The target is the bacterial large ribosomal subunit protein bL21.

Target sequence: MYAVVVTGGKQYRVSEGDVVYVEKLNAEVESTIELDNVLVVSKDNGELVVGKPVVEGAKVSAKVLAQGKEKKVIVFKYKRKKDYRKKQGHRQAYTKIQIEKINA

Starting nanobody, numbered sequentially along the chain: QVQLVESGGGLVQAGGSLRLSCTASGRIDDDYQMAWFRQAPGKERDRVSAILWGSGTTWYHDSVKGRFTISRDNAKNTVYLQMNSLKPEDTAVYYCAAREVGSFYGGKGEDYWGQGTQVTVSS

In silico complex, binder last:
Amino acid sequence: MYAVVVTGGKQYRVSEGDVVYVEKLNAEVESTIELDNVLVVSKDNGELVVGKPVVEGAKVSAKVLAQGKEKKVIVFKYKRKKDYRKKQGHRQAYTKIQIEKINA
Amino acid sequence: QVQLVESGGGLVQAGGSLRLSCTASGRIDDDYQMAWFRQAPGKERDRVSAILWGSGTTWYHDSVKGRFTISRDNAKNTVYLQMNSLKPEDTAVYYCAAREVGSFYGGKGEDYWGQGTQVTVSS
Repeated sequence: MYAVVVTGGKQYRVSEGDVVYVEKLNAEVESTIELDNVLVVSKDNGELVVGKPVVEGAKVSAKVLAQGKEKKVIVFKYKRKKDYRKKQGHRQAYTKIQIEKINA
Repeated sequence: QVQLVESGGGLVQAGGSLRLSCTASGRIDDDYQMAWFRQAPGKERDRVSAILWGSGTTWYHDSVKGRFTISRDNAKNTVYLQMNSLKPEDTAVYYCAAREVGSFYGGKGEDYWGQGTQVTVSS
């Protein structure tokens, strides 16, 4: 089973137990959050549920593992641009989460 | 390049225990998540447990919480799955898998898979 969720203006394909870096969320480390902007759920029985625009009632719970530190993957997104040192004023913060459960 | 080799599968009576091992052939970076997946006949492959190599943070699927314990031994490049109170529903091929955690957008599948080890739980 997987879900496609939107948070911070970006889409993530996630399965239960995945660890992903997302755009910064205002949540405490060790807390549990819910992502309810779910566009697609692929259920264990092979059923694909596509939202219009969201899958109503679908939620993804996640545990916040860490806040704030830049990672190589974030930098890869900007490799093709001429980046100047203005990045210090830009929110390059991230939230590291672990997907606990997909409720659909 | 990492190669994963599982061992410890077999036949066990319901209520019994097995311990699976997965040894990696190369260095595992701290940003790797190691996991055990299982696939029963006619079903999709599902993650049952995971561990972050660096921190040791664990995750368990609800169907195995309280019965299975994932652990790692960094010195031996090995991940273990202790399976207790086994049920016939736990019968599957169990796969060790690994992925580098670092994609900002997620959605990347596992980078490496083992060949699998059969676990059969009889009534």

All structures and effects on binding are computed predictions, not measurements.

## Variant 1

All told, the D31E+W59S variant is predicted to bind the target far more weakly than its parent, the starting design. In the parent, binder W59 in CDR2 lies against target E16, G17, Q98 and E100 and hydrogen-bonds to the backbone of that E100, while D31 in CDR1 only grazes target Y21. The variant cannot be placed reliably on the target. Serine cannot cover the surface that an indole ring does, so W59S is the likelier cause, although the changes are not separated.

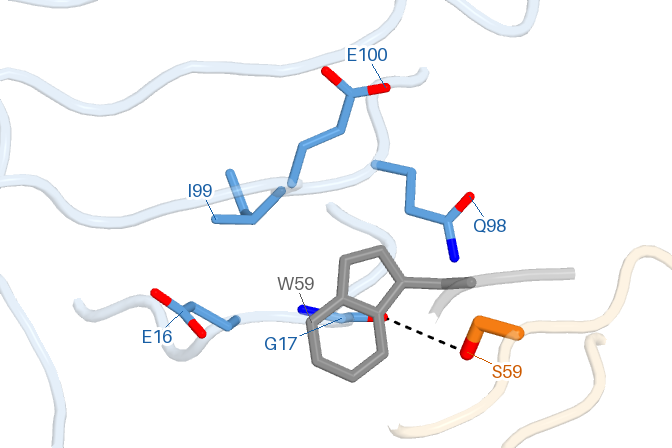
W59S beside target E16, G17, Q98 and E100, with the old side chain in gray, the new one in orange and target residues in blue. Each close-up shows one of several predicted models, with close polar atoms joined by dashes; only those that persist from model to model count as bonds in the text.

## Variant 2

The changes under evaluation are T57A+R99Y+Y105F, and the result is modelled as a much looser binder than the parent. In CDR3 they remove the charge that pairs binder R99 with target D18, and the hydroxyl of binder Y105, a residue that hydrogen-bonds to target K10. Binder T57 has only slight contact with target L65 and Q98. No dependable binding orientation emerges, leaving it unclear which change matters.

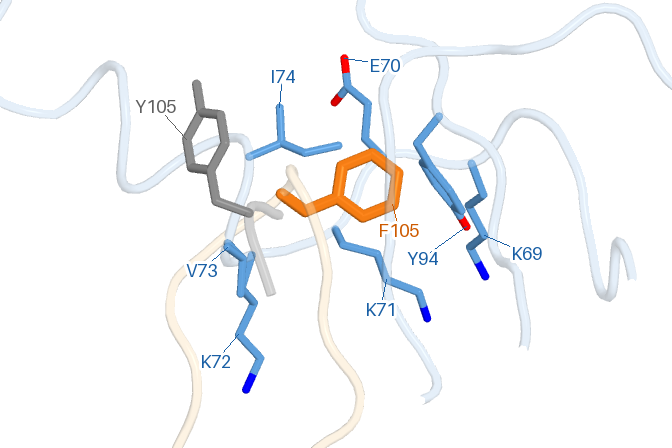
Y105F, superimposed on the parent's pose, with target K69 to I74 and Y94.

## Variant 3

From what the model says, L52R+G102Y likely diminishes binding greatly. In the parent, binder L52 rests on target V19 and binder G102 skims target Y21, but the variant has no convincing pose. Arginine brings charge to a nonpolar contact, and tyrosine puts a large ring where there was no side chain. Either could disturb the fit.

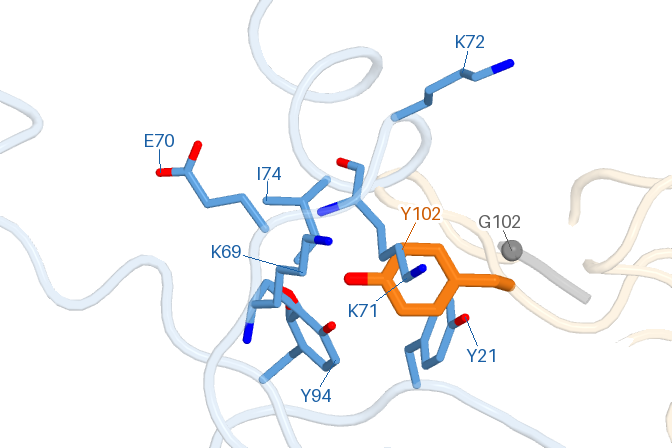
G102Y, overlaid on the parent's pose, near target Y21, K69 to K72 and Y94.

## Variant 4

It would seem that A50L+Y105R leaves predicted affinity for the target much lower. Binder A50 has no consistent target contact, so leucine might act indirectly by crowding its neighbours in the nanobody. Binder Y105 lies against target K10 and Y12, where arginine would set a positive charge beside a lysine. The variant's placement is too uncertain to confirm either explanation.

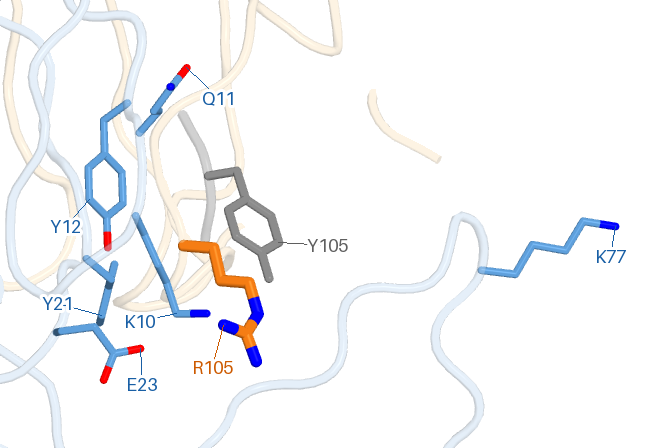
Y105R with target K10, Q11, Y12, Y21 and E23.

## Variant 5

Here Q33E+R99E+S103G sharply lowers predicted binding, and no trustworthy pose results. In the parent, binder Q33 hydrogen-bonds to the backbone of target G17, binder R99 pairs with target D18, and binder S103 brushes target Y21. Glutamate lacks the hydrogen-bond donor of glutamine, which may cost position 33 its backbone contact. The added negative charge may also suit this acidic stretch of the target poorly.

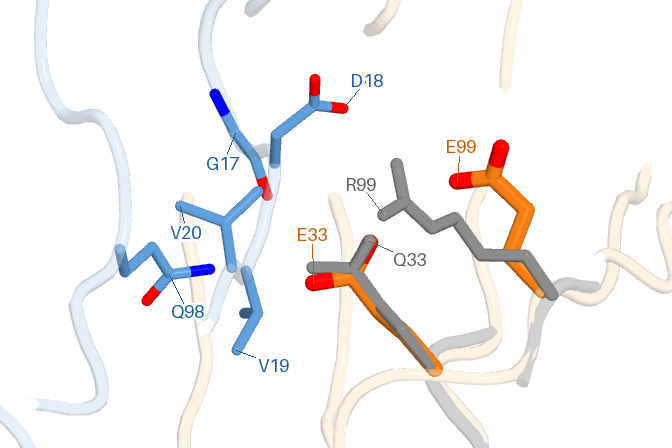
Q33E and R99E, superimposed on the parent's pose, with target G17 to V20 and Q98.

## Variant 6

All told, the R99E+E100D+K108G variant is predicted to bind the target more strongly, and it becomes the parent. The salt bridge from binder position 99 to target D18 disappears, and none of the new residues contacts the target consistently. Instead the nanobody shifts: its Q33 gains a hydrogen bond to target Q98, its D62 packs against target K101, and its V101 backbone bonds to target Y21. Binder L52 loses its packing against target V19.

The benefit thus appears indirect and cannot be assigned to one change. R99E is tolerated in this combination, which casts suspicion on Q33E or S103G in variant 5.

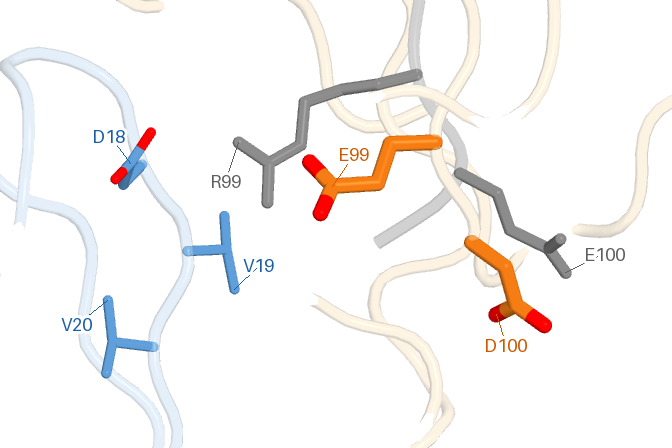
R99E and E100D with target D18, V19 and V20.

## Variant 7

With W59T+S103W under evaluation, the result is a far looser predicted binder than the new parent. Binder W59 covers target E16, G17 and Q98 and bonds to the target backbone at I99 and E100, whereas binder S103 only grazes target Y21. The variant finds no reliable pose. As in variant 1, a small side chain probably cannot replace the tryptophan, although added bulk at position 103 may contribute.

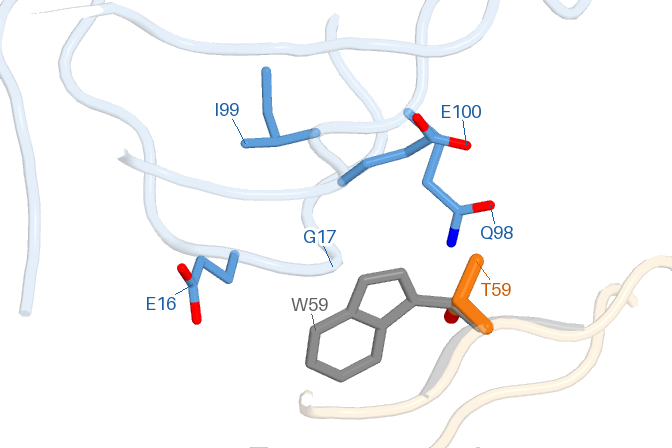
W59T, overlaid on the parent's pose, with target E16, G17 and Q98 to E100.

## Variant 8

According to the model, F104I+Y105F likely has no real effect on binding, and the parent is kept. Isoleucine at binder position 104 retains the packing of phenylalanine against target Y21 and E70. Binder position 105 trades a glancing contact with target E70 for packing against target I74. In this pose, neither the ring at 104 nor the hydroxyl at 105 seems essential.

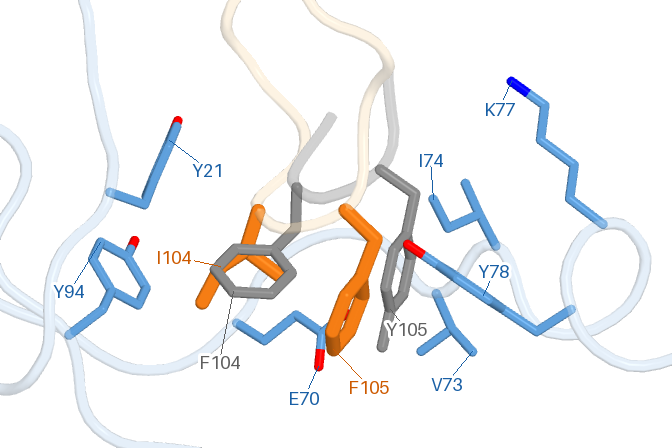
F104I and Y105F with target Y21, E70, V73 and I74.

## Variant 9

It would seem that Q33T+F104I leaves computed affinity far lower, with no well-defined complex. In the parent, binder Q33 hydrogen-bonds to both the backbone of target G17 and target Q98, and binder F104 lies against target Y21 and E70. Because F104I is tolerated in variant 8, Q33T is the more probable cause. Threonine is polar but may be too short to reach both partners.

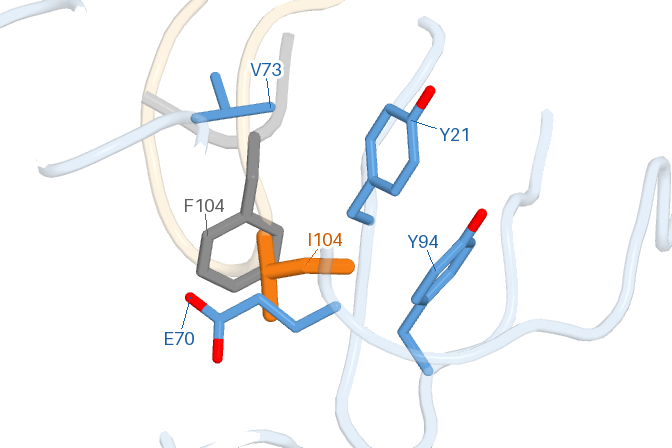
F104I with target Y21, E70, V73 and Y94.

## Variant 10

Here Q33T+F104Y greatly lowers modelled binding. Tyrosine preserves the ring that binder F104 sets against target Y21 and E70, yet the variant again cannot be positioned with confidence. Q33T now accompanies a large loss with either an aliphatic or an aromatic residue at 104. This strengthens the inference that the glutamine's bonds to target G17 and Q98 matter.

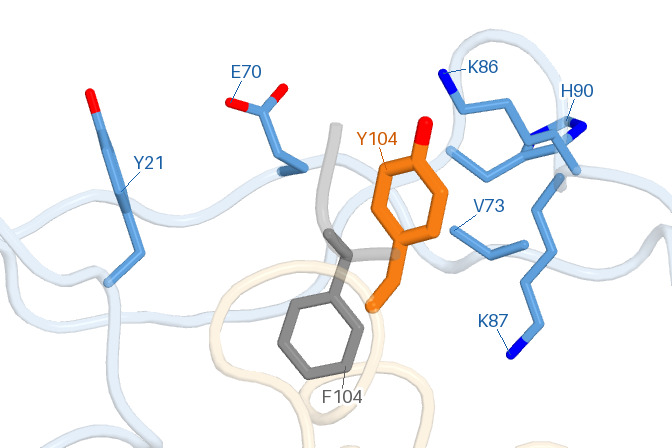
F104Y with target Y21, E70, V73 and H90.

## Variant 11

All told, the V101I+F104Y+Y105V variant is expected to bind the target more weakly. Binder I101 still touches target V19 but lacks the backbone hydrogen bonds that valine makes to target Y21 and K96. Binder positions 104 and 105 have no lasting contact, so the packing of F104 is lost too.

Elsewhere, binder Q33 releases target Q98 and binder D62 stops packing against target K101. Binder L52 regains target V19, but binder E99 comes close to the like-charged target D18. The CDR3 changes appear to unsettle the wider interface.

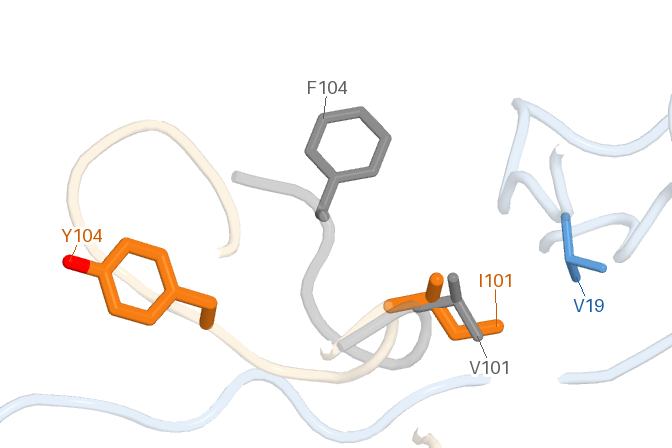
V101I and F104Y near target V19, with the parent superimposed on the variant's pose.

## Variant 12

The combination evaluated is Q33F+S103G+Y105F, and the resulting binder is predicted to be much looser than the parent. No credible pose is obtained. In the parent, binder S103 and Y105 only skim target Y21 and E70, respectively, and Y105F is tolerated in variant 8. Q33F is the main suspect, since a phenyl ring cannot make the hydrogen bonds to target G17 and Q98, but a cost from S103G is not excluded.

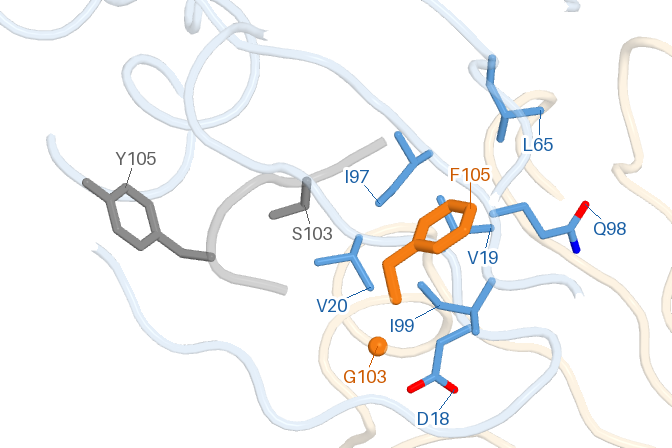
S103G and Y105F, overlaid on the parent's pose, with target D18 to V20, L65 and Q98.

## Variant 13

From what the model says, G102P+F104I likely leaves binding about the same, and neither change is carried forward. The pose shifts, with binder P102 lightly touching target V19 and Y21, and binder I104 resting on target Y21 and Q92. Binder V101 gains packing against target Y21, as does binder Y105 against target Q92. However, V101 loses its backbone bonds to target Y21 and K96, and binder D62 loses its packing against target K101. The gains and losses plausibly cancel.

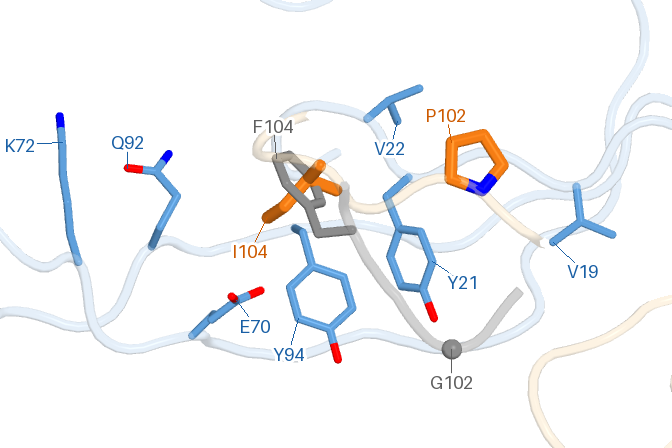
G102P and F104I with target V19, Y21, E70 and Q92.

## Variant 14

It would seem that V101I+G102A leaves predicted affinity lower. Binder I101 stays against target V19 but loses the backbone hydrogen bonds to target Y21 and K96, and A102 gives up glycine's faint contacts with target Y21 and K72. The same bonds disappear in variant 11, which shares V101I. The larger beta-branched side chain may therefore displace the loop backbone without offering new contacts in return.

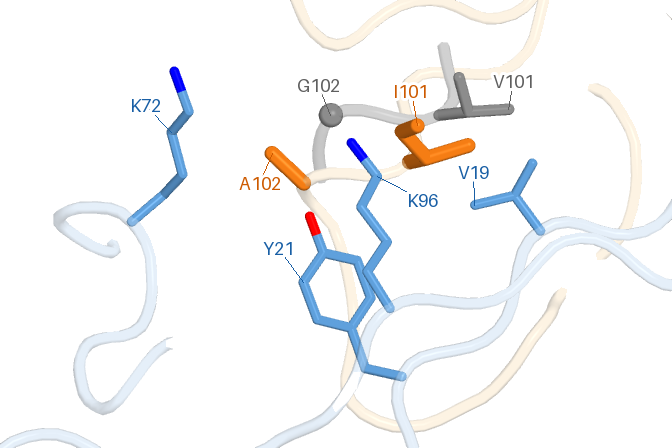
V101I and G102A with target V19, Y21, K72 and K96.

## Variant 15

Here T57W+G102Y lowers computed binding by a wide margin. Both changes put large rings at lightly engaged positions: binder T57 brushes target K63 and Q98, and binder G102 brushes target Y21 and K72. Slight contact need not mean spare room. G102Y also features in the large loss of variant 3, so crowding is plausible, though there is no reliable pose to show it.

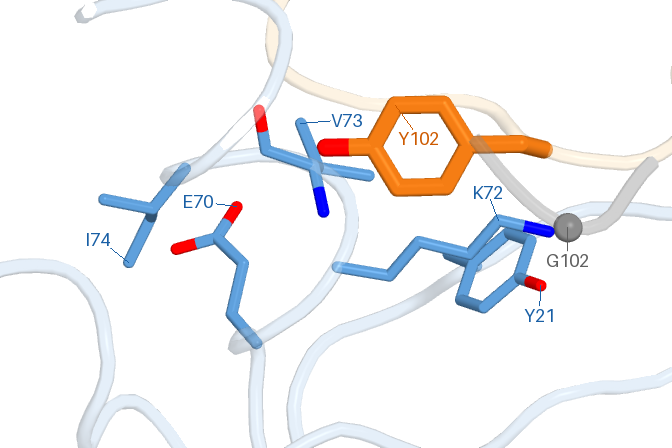
G102Y, superimposed on the parent's pose, with target Y21, E70 and K72 to I74.

## Variant 16

All told, the D31W+G102W variant is predicted to bind the target far more weakly, and its orientation is unresolved. In the parent, binder D31 forms a salt bridge with target K72, which tryptophan cannot maintain. G102W again places an aromatic side chain where glycine sits near target Y21 and K72. The lost charge pair, the added bulk or both could be responsible.

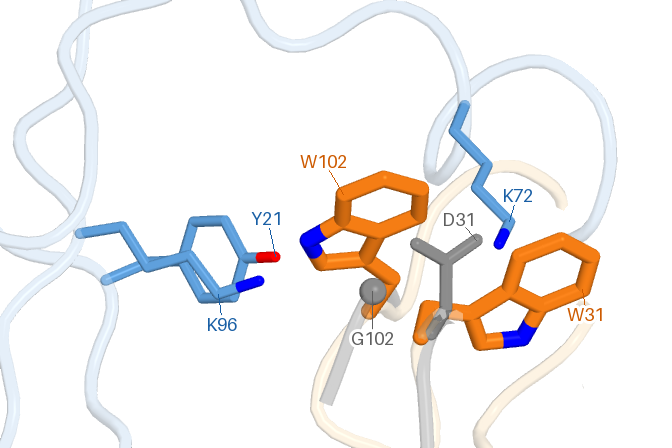
D31W and G102W, overlaid on the parent's pose, with target Y21, K72 and K96.

## Variant 17

The pair under evaluation is L52I+V101F, and the result is modelled as a tighter binder than the parent, which it replaces. Binder F101 packs against both target D18 and V19, where valine packs against V19 alone, although the backbone bonds from this position to target Y21 and K96 are gone. Binder I52 only grazes target V19 and L65, whereas leucine rests on L65.

As the pose shifts, binder F104 gains packing against target V22 and E23, and binder Y105 against target K71. A flat ring lying along the target strand may seat CDR3 more fully, but the contributions of the two changes are not separated.

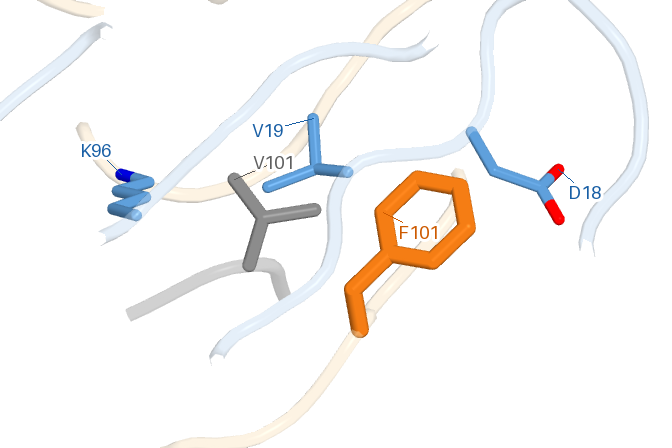
V101F with target D18, V19 and K96.

## Variant 18

By the model's account, F101L+F104I likely diminishes binding severely, so the parent is retained. Binder L101 keeps target V19 but loses D18. Binder F104 spreads across target Y21, V22, E23, Q92 and Y94, whereas I104 merely skims target Y21, K71 and V73. The pose moves, breaking the backbone bond from binder G102 to target Y21 and the packing of binder Y105 against target K71.

F104I is tolerated in variants 8 and 13. Either the ring at 104 matters more now that it covers a broader patch, or F101L accounts for much of the loss.

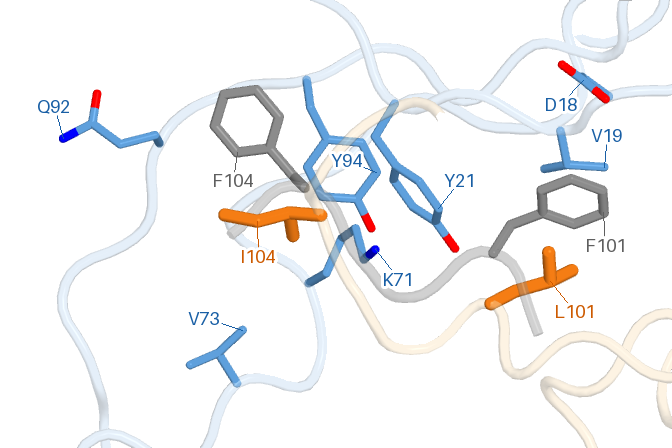
F101L and F104I with target D18, V19, Y21, Q92 and Y94.

## The resulting design

The best design overall is variant 17, which carries L52I+R99E+E100D+V101F+K108G. It is predicted to bind far better than the starting nanobody, and its interface is modelled with confidence.

Final sequence: QVQLVESGGGLVQAGGSLRLSCTASGRIDDDYQMAWFRQAPGKERDRVSAIIWGSGTTWYHDSVKGRFTISRDNAKNTVYLQMNSLKPEDTAVYYCAAEDFGSFYGGGGEDYWGQGTQVTVSS

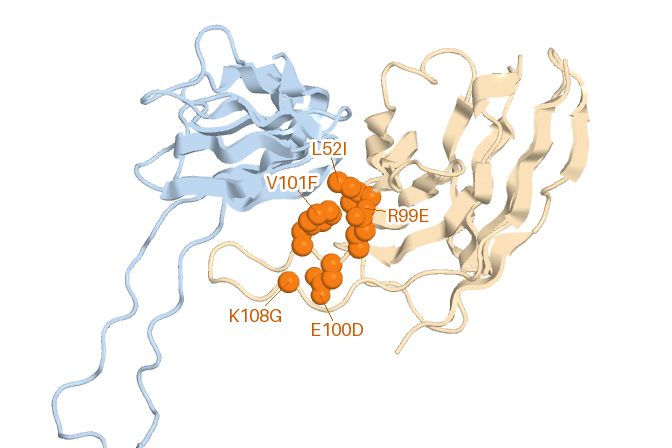
The final complex, with the target in pale blue, the binder in pale orange and the side chains that differ from the start as orange spheres.

The predictions favor a binder that lays aromatic rings on the target's strands and hydrogen-bonds to its backbone. One side of the interface calls for tryptophan at binder position 59, covering target E16, G17, Q98 and E100, and glutamine at 33, linking target G17 and Q98. On the other, the favored CDR3 has phenylalanine at 101 over target D18 and V19, and at 104 over target Y21 to E23, Q92 and Y94. Between them, binder G102 offers its backbone to target Y21. Binder D31, R47 and D62 add salt bridges to target K96, D18 and K101, respectively, although their individual worth is untested.

The predictions disfavor variants that shrink binder W59, replace Q33, put isoleucine at 101, place a large ring at 102, or exchange both CDR3 phenylalanines for aliphatic residues. The salt bridge from binder R99 and the hydroxyl of Y105 appear dispensable in at least one setting each. Because every variant combines changes, these preferences are inferences, best supported where they recur: keep tryptophan at 59 and glutamine at 33, and avoid bulk at 102.